Side chains at the interface of a ParE minibinder

A tyrosine, flanked by hydrophobic side chains and ringed by acidic ones, marks the binding site on this target, the plasmid stabilization system protein ParE from Flavobacterium.

Target sequence, possibly one domain of the protein: MNVVISDEALNYLDDLIEILYKKEYFGFIESAEIYVTDIYDFIFQNIKDFPSKKTPIPLNNFGSNYIFYNSNSRTTWYIFFEQKGSNYLITNILNNHCEEAKWL

Starting minibinder, 77 residues: MEKIYKVLEKYGEEAIENFEMVVKRAKGIKVISFPRVQYAFRTLVIFEGKLGLNEEELEKMLKELREAIREYNKEQQ

The two are predicted to dock like this:
């Protein structure tokens, strides 16, 4: 199994750390780093076996399939990917608070 | 960056190259994302079998990198 994260998704996760810290969701940047590390860990631990869903047509540019991660009671992360055999490409990441999540 | 490279030098040129690829491909211009560095080194060591590190040695390396990256990032603010 090989999991590759696209530059777009990697850069999104980098930006998320800064947003979480600078918007004062966490008092310490280490807490934001741990939060984002949990997203990375979820991907690697679950992308193979977690029941994936087919991406709705309005969002098909994000990736053909997705899994989701409930980080807490208010936030769900959607992780889009393409799969070819045992290879997984993570193509996009968004949460349930963005406008695109209305389709999910 | 001096402290980051001091850590990386202990693990060889492949560690340096891996870190430099992370920085080159990142859009972030001021700070280095430790979770992204951790992902890159976990891939390099665990999935690609490079550096000759076991998991305990990898964790030690990552702990040292985290501290060095934190100090670097503070200087960018």
């Amino acid at each position: 199994m090989n999991v590759v994260i696209s530059d777009e998704a990697l850069n999104y996760l980098d930006d998320l750390i800064e947003i979480l810290y600078k918007k004062e969701y966490f008092g310490f940047i280490e807490s934001a780093e741990i939060y984002v590390t949990d997203i990375y860990d979820f991907i690697f631990q679950n992308i193979k076996d977690f029941p994936s869903k087919k991406t709705p047509i309005p969002l098909n540019n994000f990736g053909s399939n997705y899994i989701f991660y409930n980080s807490n009671s208010r936030t769900t992360w959607y992780i889009f990917f393409e799969q070819k055999g045992s290879n997984y490409l993570i193509t996009n990441i968004l949460n349930n608070h963005c406008e695109e999540a209305k389709w999910l | 960056m001096e402290k980051i490279y001091k850590v990386l030098e202990k693990y060889g040129e492949e560690a340096i190259e891996n870190f430099e690829m992370v920085v080159k491909r990142a859009k972030g211009i001021k700070v280095i994302s430790f979770p992204r560095v951790q992902y890159a080194f976990r891939t390099l060591v665990i999935f690609e079998g490079k550096l000759g590190l076991n998991e305990e040695e990898l964790e030690k390396m990552l702990k040292e990198l985290r501290e060095a990256i934190r100090e670097y990032n503070k200087e960018q603010q």

That tyrosine is ParE's Tyr40. Every substitution below is in the binder, and each variant is built on and compared with the running best, initially the starting design. All structures and outcomes are predictions, with no binding experiment behind them.

1. What does F34K+Y39Q+R42L do? On binder helix 3, Phe34 grazes target Glu33, and Arg42 forms a salt bridge with target Asp41. Binder Tyr39 lies against ParE's Ile5, Leu10, Tyr40 and Phe44 and hydrogen-bonds to the Ile5 backbone. Result: The variant scores far below the running best, with no reliable model of the complex. Losing the ring's packing is a plausible cause, but the three substitutions cannot be separated.

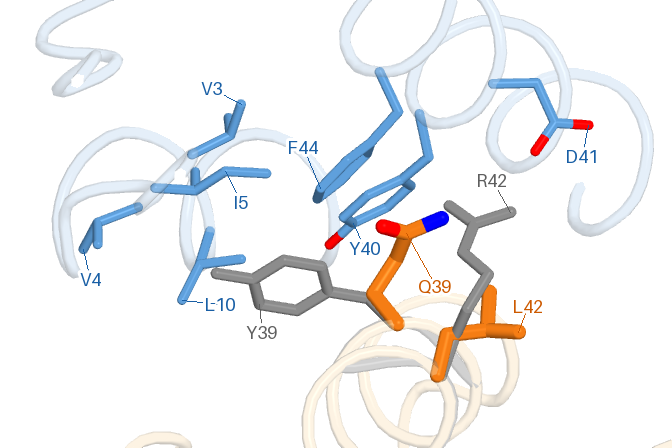
Y39Q+R42L is laid onto the earlier pose near target Ile5, Tyr40, Asp41 and Phe44, with old side chains gray, new ones orange and target residues blue. Throughout, dashed lines are the polar contacts of just the one model drawn; the text goes by what most predictions agree on, which may be fewer bonds.

2. How does R36P+F47W+R70K fare? Binder Arg36, on helix 3, touches ParE's Leu10, hydrogen-bonds to its Asn11 and pairs with its Asp14. Binder Phe47 rests on target Phe44, while Arg70, on binder helix 4, forms a salt bridge with target Glu30. Result: It scores far below the running best and cannot be placed with confidence. Proline cannot reproduce arginine's polar bonds and may disturb the helix, though the other substitutions could contribute.

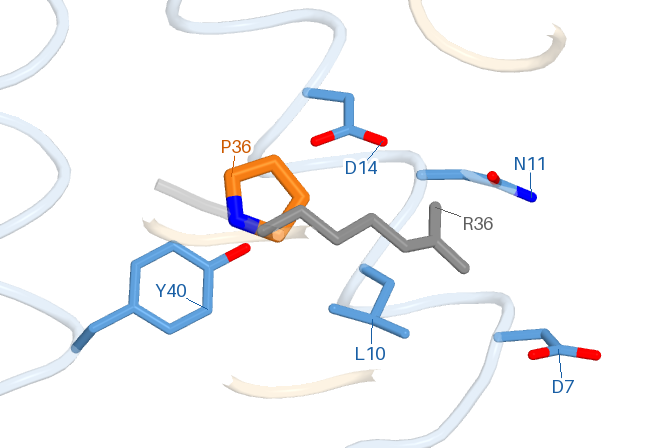
R36P is shown beside target Leu10, Asn11 and Asp14.

3. What about K27Q+F34N+R36Y? The binder's loop residue Lys27 leans on target Asn11, its Phe34 brushes target Glu33, and its Arg36 engages ParE's Leu10, Asn11 and Asp14. Result: This combination scores far below the running best, leaving its placement uncertain. Tyrosine offers bulk and a hydroxyl but no positive charge for target Asp14, which may be part of the cost.

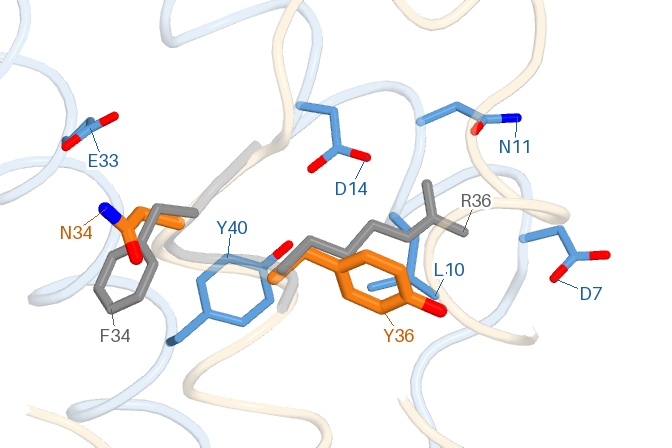
R36Y+F34N appears with target Leu10, Asn11, Asp14 and Glu33.

4. Where does R36Y+R66H+R70K land? Along with binder Arg36, the partner of target Asp14, it replaces two arginines on binder helix 4. Arg66 touches ParE's Glu30 and pairs with its Glu33, while Arg70 pairs with that same Glu30. Result: Far below the running best, with no dependable pose. Positive charge is reduced opposite two acidic patches at once, and either loss could matter.

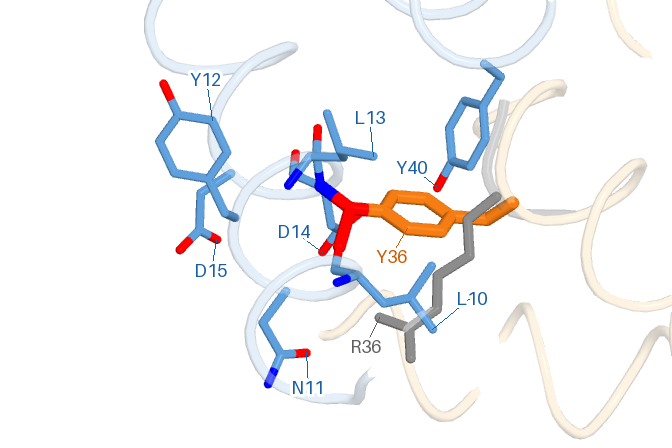
R36Y is drawn among target Leu10, Asn11, Asp14 and Asp15.

5. What happens with Y39L alone? Binder Tyr39 spans ParE's Ile5, Leu10, Tyr40 and Phe44 and hydrogen-bonds to the Ile5 backbone. Result: This single substitution scores far below the running best, and no convincing complex emerges. Hydrophobicity alone appears insufficient here, since leucine lacks tyrosine's reach, flat ring and hydroxyl.

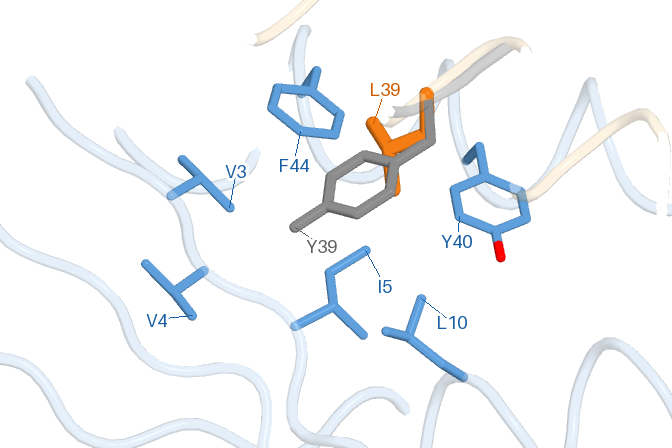
Y39L is overlaid on the earlier pose beside target Ile5, Leu10, Tyr40 and Phe44.

6. How does K27Y+R36Q+Q77K compare? Binder Lys27 and Arg36 both meet target Asn11, and the arginine also reaches ParE's Leu10 and Asp14. Gln77, the binder's last residue, makes no lasting contact. Result: The variant scores far below the running best and has no trustworthy pose. Glutamine can hydrogen-bond but cannot form a salt bridge, so position 36 may need charge as well as polarity, although this variant does not isolate it.

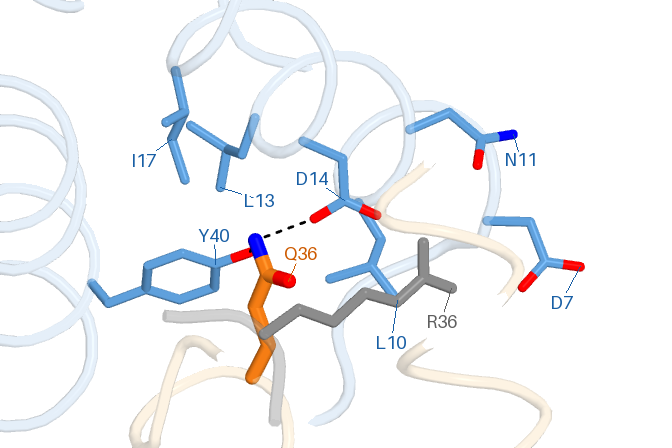
R36Q is shown with target Leu10, Asn11, Asp14 and Ile17.

7. What follows from P35V+R36W+R42L? Binder Pro35, early in helix 3, nestles among ParE's Ile17, Glu33, Val36 and Tyr40. The binder's Arg36 and Arg42 pair with target Asp14 and Asp41, respectively. Result: It scores far below the running best, its position on ParE unresolved. Removing two salt-bridging side chains while reshaping a close contact offers several possible causes.

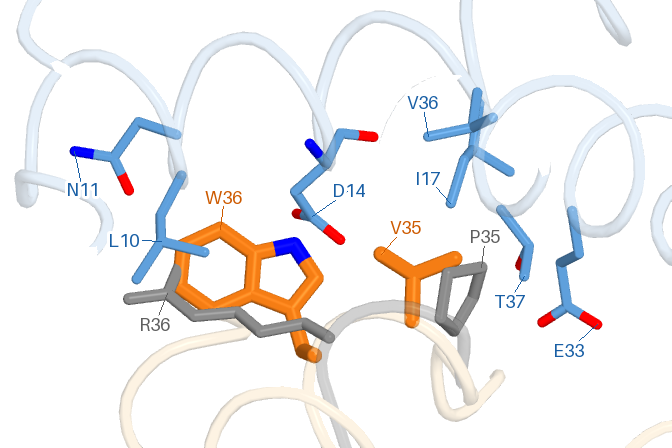
P35V+R36W appears near target Asp14, Ile17, Glu33 and Val36.

8. What is the effect of R25E+K27E+P35I? Arg25, on binder helix 2, forms a salt bridge with target Asp7. Binder Lys27 touches target Asn11, and binder Pro35 sits against ParE's Ile17, Glu33, Val36 and Tyr40. Result: The three together score far below the running best, without a credible pose. The new glutamates may be repelled by this acidic surface, and isoleucine may fit poorly in proline's place.

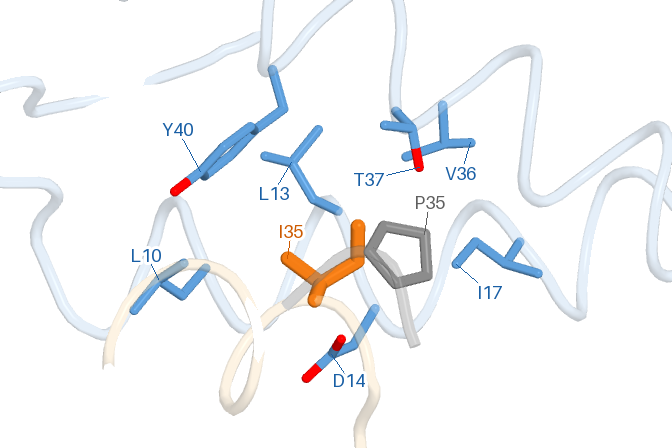
P35I is drawn with target Ile17, Val36, Thr37 and Tyr40.

9. How does K27R+Q38I+R66V perform? Binder Lys27 contacts target Asn11, binder Gln38 just reaches target Thr37, and binder Arg66 meets ParE's Glu30 and Glu33. Result: It scores below the running best. Arg27 keeps the contact with ParE's Asn11 and adds a salt bridge to its Asp15, while binder Phe34 and Phe47 gain packing against target Glu33 and Met1, respectively. Neither Ile38 nor Val66 holds on to the target, and those losses may outweigh the gains.

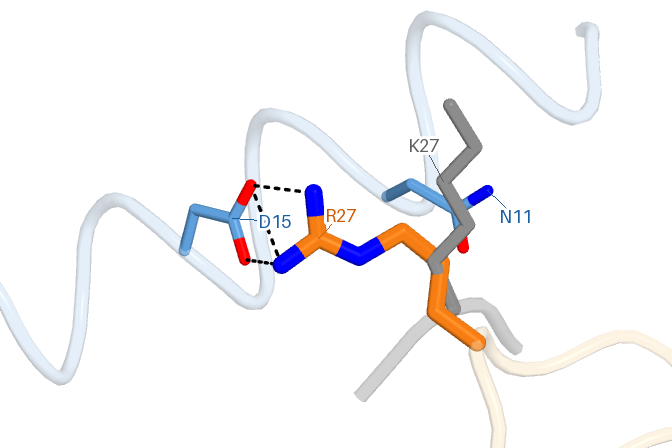
K27R is shown beside target Asn11 and Asp15.

10. What does Q38R do by itself? Gln38, on binder helix 3, only skims target Thr37. Result: The variant scores above the running best and takes its place, so Q38R is carried forward. Arg38 lies against ParE's Thr37 and forms a salt bridge with its Asp41. Binder Arg42 loses its own bridge to that aspartate, and binder Phe47 gains contact with target Met1. The likely advantage is a long, positive side chain that supplies both packing and charge pairing.

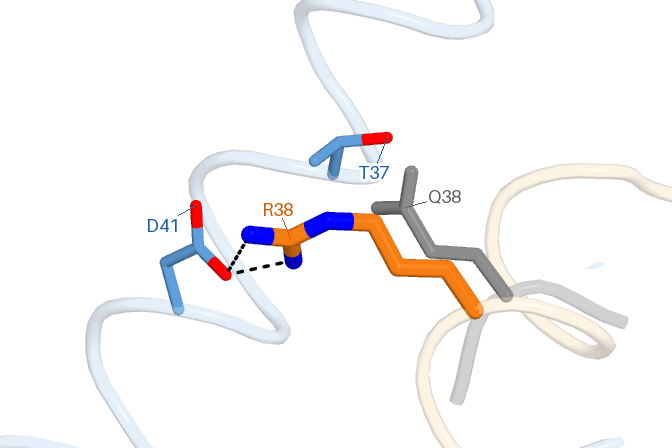
Q38R appears with target Thr37 and Asp41.

11. Where does R25F+P35R+R36H stand? The binder's Arg25 and Arg36 pair with target Asp7 and Asp14, and its Pro35 fits against the ParE patch around Ile17 and Tyr40. Result: Its score falls far below the running best, and no pose is reliable. Both aspartates lose an arginine partner, and a long charged residue probably suits the proline's site poorly, but the individual costs are unknown.

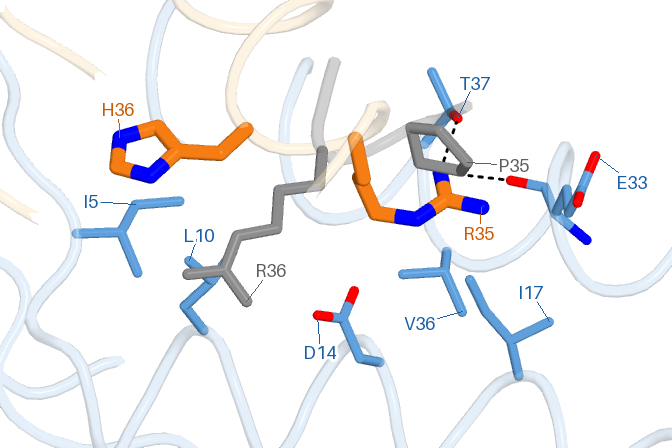
P35R+R36H is drawn near target Leu10, Asp14, Ile17 and Glu33.

12. What comes of R36V+R38N+T43Y? Binder Arg36 and Arg38 form salt bridges with target Asp14 and Asp41, while binder Thr43 lightly touches ParE's Val3 and Phe44. Result: This set scores far below the running best and yields no well-defined complex. Valine and asparagine are short and neutral, so lost charge pairing is a reasonable explanation, perhaps with crowding from the new tyrosine.

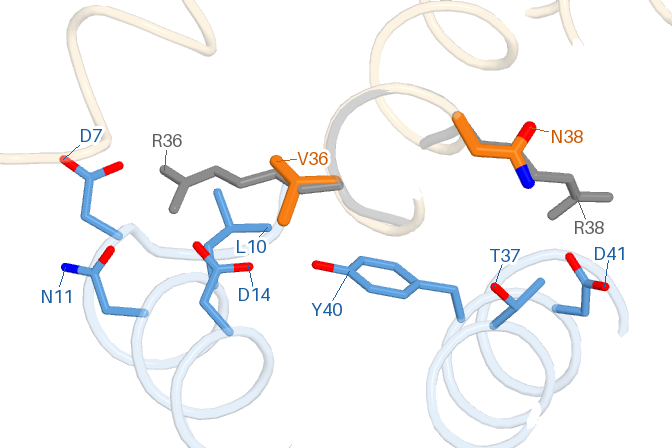
R36V+R38N is superimposed on the earlier pose near target Asn11, Asp14, Thr37 and Asp41.

13. How does Y39Q fare on its own? Binder Tyr39 covers ParE's Ile5, Leu10, Tyr40 and Phe44, with a hydrogen bond to the Ile5 backbone. Result: It scores below the running best. Gln39 keeps that hydrogen bond and touches target Val4 and Ile5, but the binder shifts. Its Val31 gains contact with ParE's Ile29 and Glu33, and its Phe34 makes a backbone hydrogen bond to that glutamate. Meanwhile binder Arg25 loses its bridge to target Asp7, and binder Pro35 leaves target Ile17 and Glu33. Because the bond to Ile5 survives, the missing ring packing is the likelier cause.

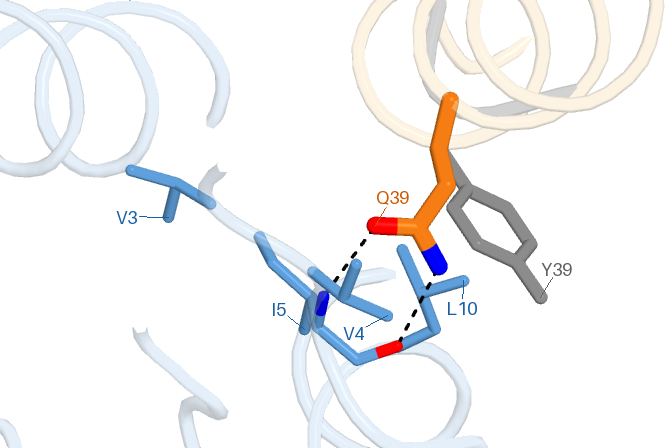
Y39Q is shown with the old binder laid onto the new pose, beside target Val3, Val4, Ile5 and Leu10.

14. What about P35A+F47E+R70K? Binder Pro35 contacts ParE's Ile17, Glu33, Val36 and Tyr40. Binder Phe47 now rests on target Met1, Val3 and Phe44, and binder Arg70 pairs with target Glu30. Result: The variant scores far below the running best. Ala35 touches target Thr37 and Tyr40, Glu47 only grazes target Met1, Asn2 and Phe44, and Lys70 preserves the salt bridge. Reduced hydrophobic packing at binder position 35, 47 or both is the probable cost.

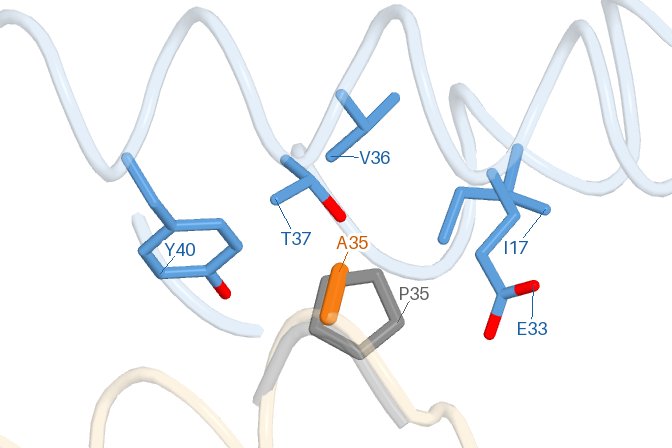
P35A appears among target Ile17, Glu33, Val36, Thr37 and Tyr40.

15. What does T43W change? Thr43, on binder helix 3, makes only glancing contact with ParE's Val3 and Phe44. Result: Tryptophan here scores below the running best. It hydrogen-bonds to the backbone of target Val3, while binder Ile29 loses contact with target Asp14. These contacts do not clearly explain the drop.

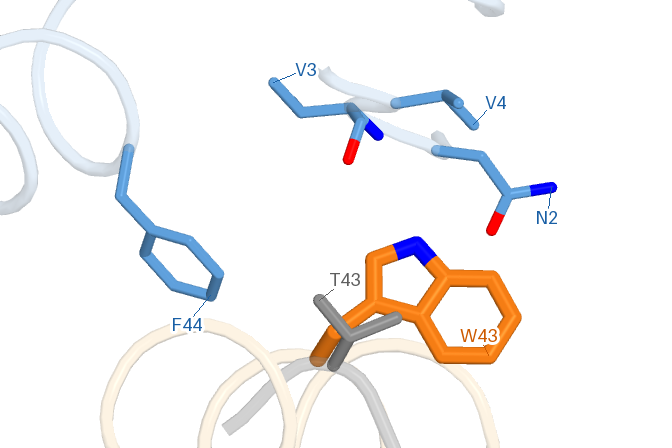
T43W is drawn with target Asn2, Val3, Val4 and Phe44.

16. How does R36L+Y39L+R66E compare? Binder Arg36 engages ParE's Leu10, Asn11 and Asp14, and binder Tyr39 covers the hydrophobic patch around target Tyr40. Binder Arg66 now merely brushes target Glu30. Result: It scores far below the running best, with no secure placement. Y39L is already costly alone in variant 5, and losing a salt bridge while setting glutamate near glutamate may add to the penalty.

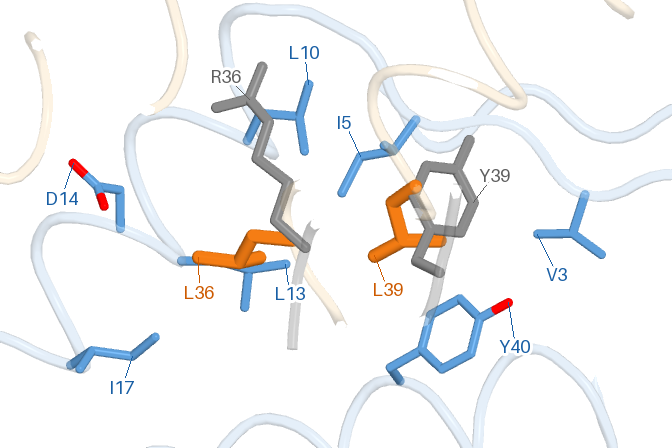
Y39L+R36L is shown near target Ile5, Leu10, Asp14 and Tyr40.

17. What happens with M21E+I29R+Y39F? Met21, on binder helix 2, has no consistent target contact, and the binder's loop residue Ile29 leans on target Asp14. Binder Tyr39 touches ParE's Ile5, Leu10, Tyr40 and Phe44 and hydrogen-bonds to the Ile5 backbone. Result: Scoring far above the running best, this variant replaces it. Arg29 forms salt bridges with ParE's Asp14 and Asp15 and hydrogen-bonds to the backbone of its Asn11. Phe39 gives up tyrosine's hydrogen bond and settles among target Val3, Ile5, Tyr40, Ile43 and Phe44, while Glu21 makes no steady contact. Elsewhere in the binder, Arg25 gains a hydrogen bond to the target's Ile5 backbone, Pro35 reaches target Thr37 and Arg42 regains target Asp41, though Arg36 loses its hydrogen bond to target Asn11. Added charge pairing and a better-seated ring are plausible reasons, but no substitution can be credited alone.

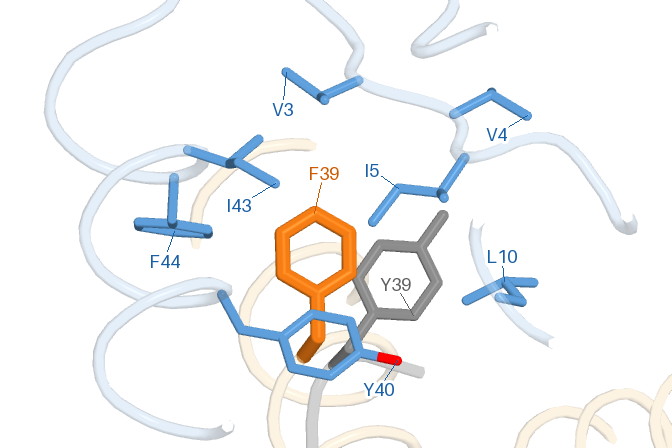
Y39F appears among target Val3, Ile5, Tyr40, Ile43 and Phe44.

The best design overall carries M21E+I29R+Q38R+Y39F. It scores far above the start, and its interface is predicted with confidence.

Final sequence: MEKIYKVLEKYGEEAIENFEEVVKRAKGRKVISFPRVRFAFRTLVIFEGKLGLNEEELEKMLKELREAIREYNKEQQ

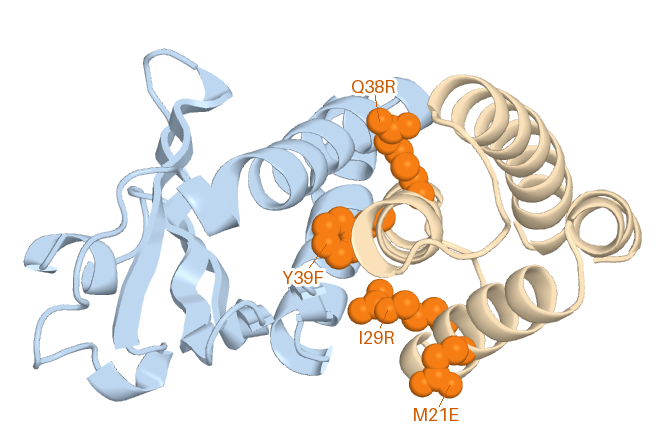
The whole final complex is shown with ParE pale blue, the binder pale orange and the side chains of M21E+I29R+Q38R+Y39F as orange spheres.

What does ParE want from a binder? The predictions favor a hydrophobic center carried by binder helix 3. Position 39 suits an aromatic ring, phenylalanine in the best design, against the target's Ile5, Tyr40 and Phe44. Binder Pro35 fits beside target Ile17 and Tyr40, while binder Ile46 and Phe47 extend the packing over target Phe44.

Around that center, they favor long, positive side chains facing ParE's acidic residues. Binder Arg25 meets target Asp7, and binder Arg29 and Arg36 converge on target Asp14, joined by a hydrogen bond from binder Ser33. The binder's Arg38 and Arg42 share target Asp41, and its Arg70 meets target Glu30. Of these, only Arg38 has its benefit shown by a single substitution.

The predictions disfavor leucine or glutamine at binder position 39 and tryptophan at 43. Every variant that replaces binder Pro35 or Arg36, or puts glutamate at a contacting position, scores far below the running best, although always alongside other substitutions. A new hydrogen bond or salt bridge does not ensure stronger predicted binding when other contacts are lost.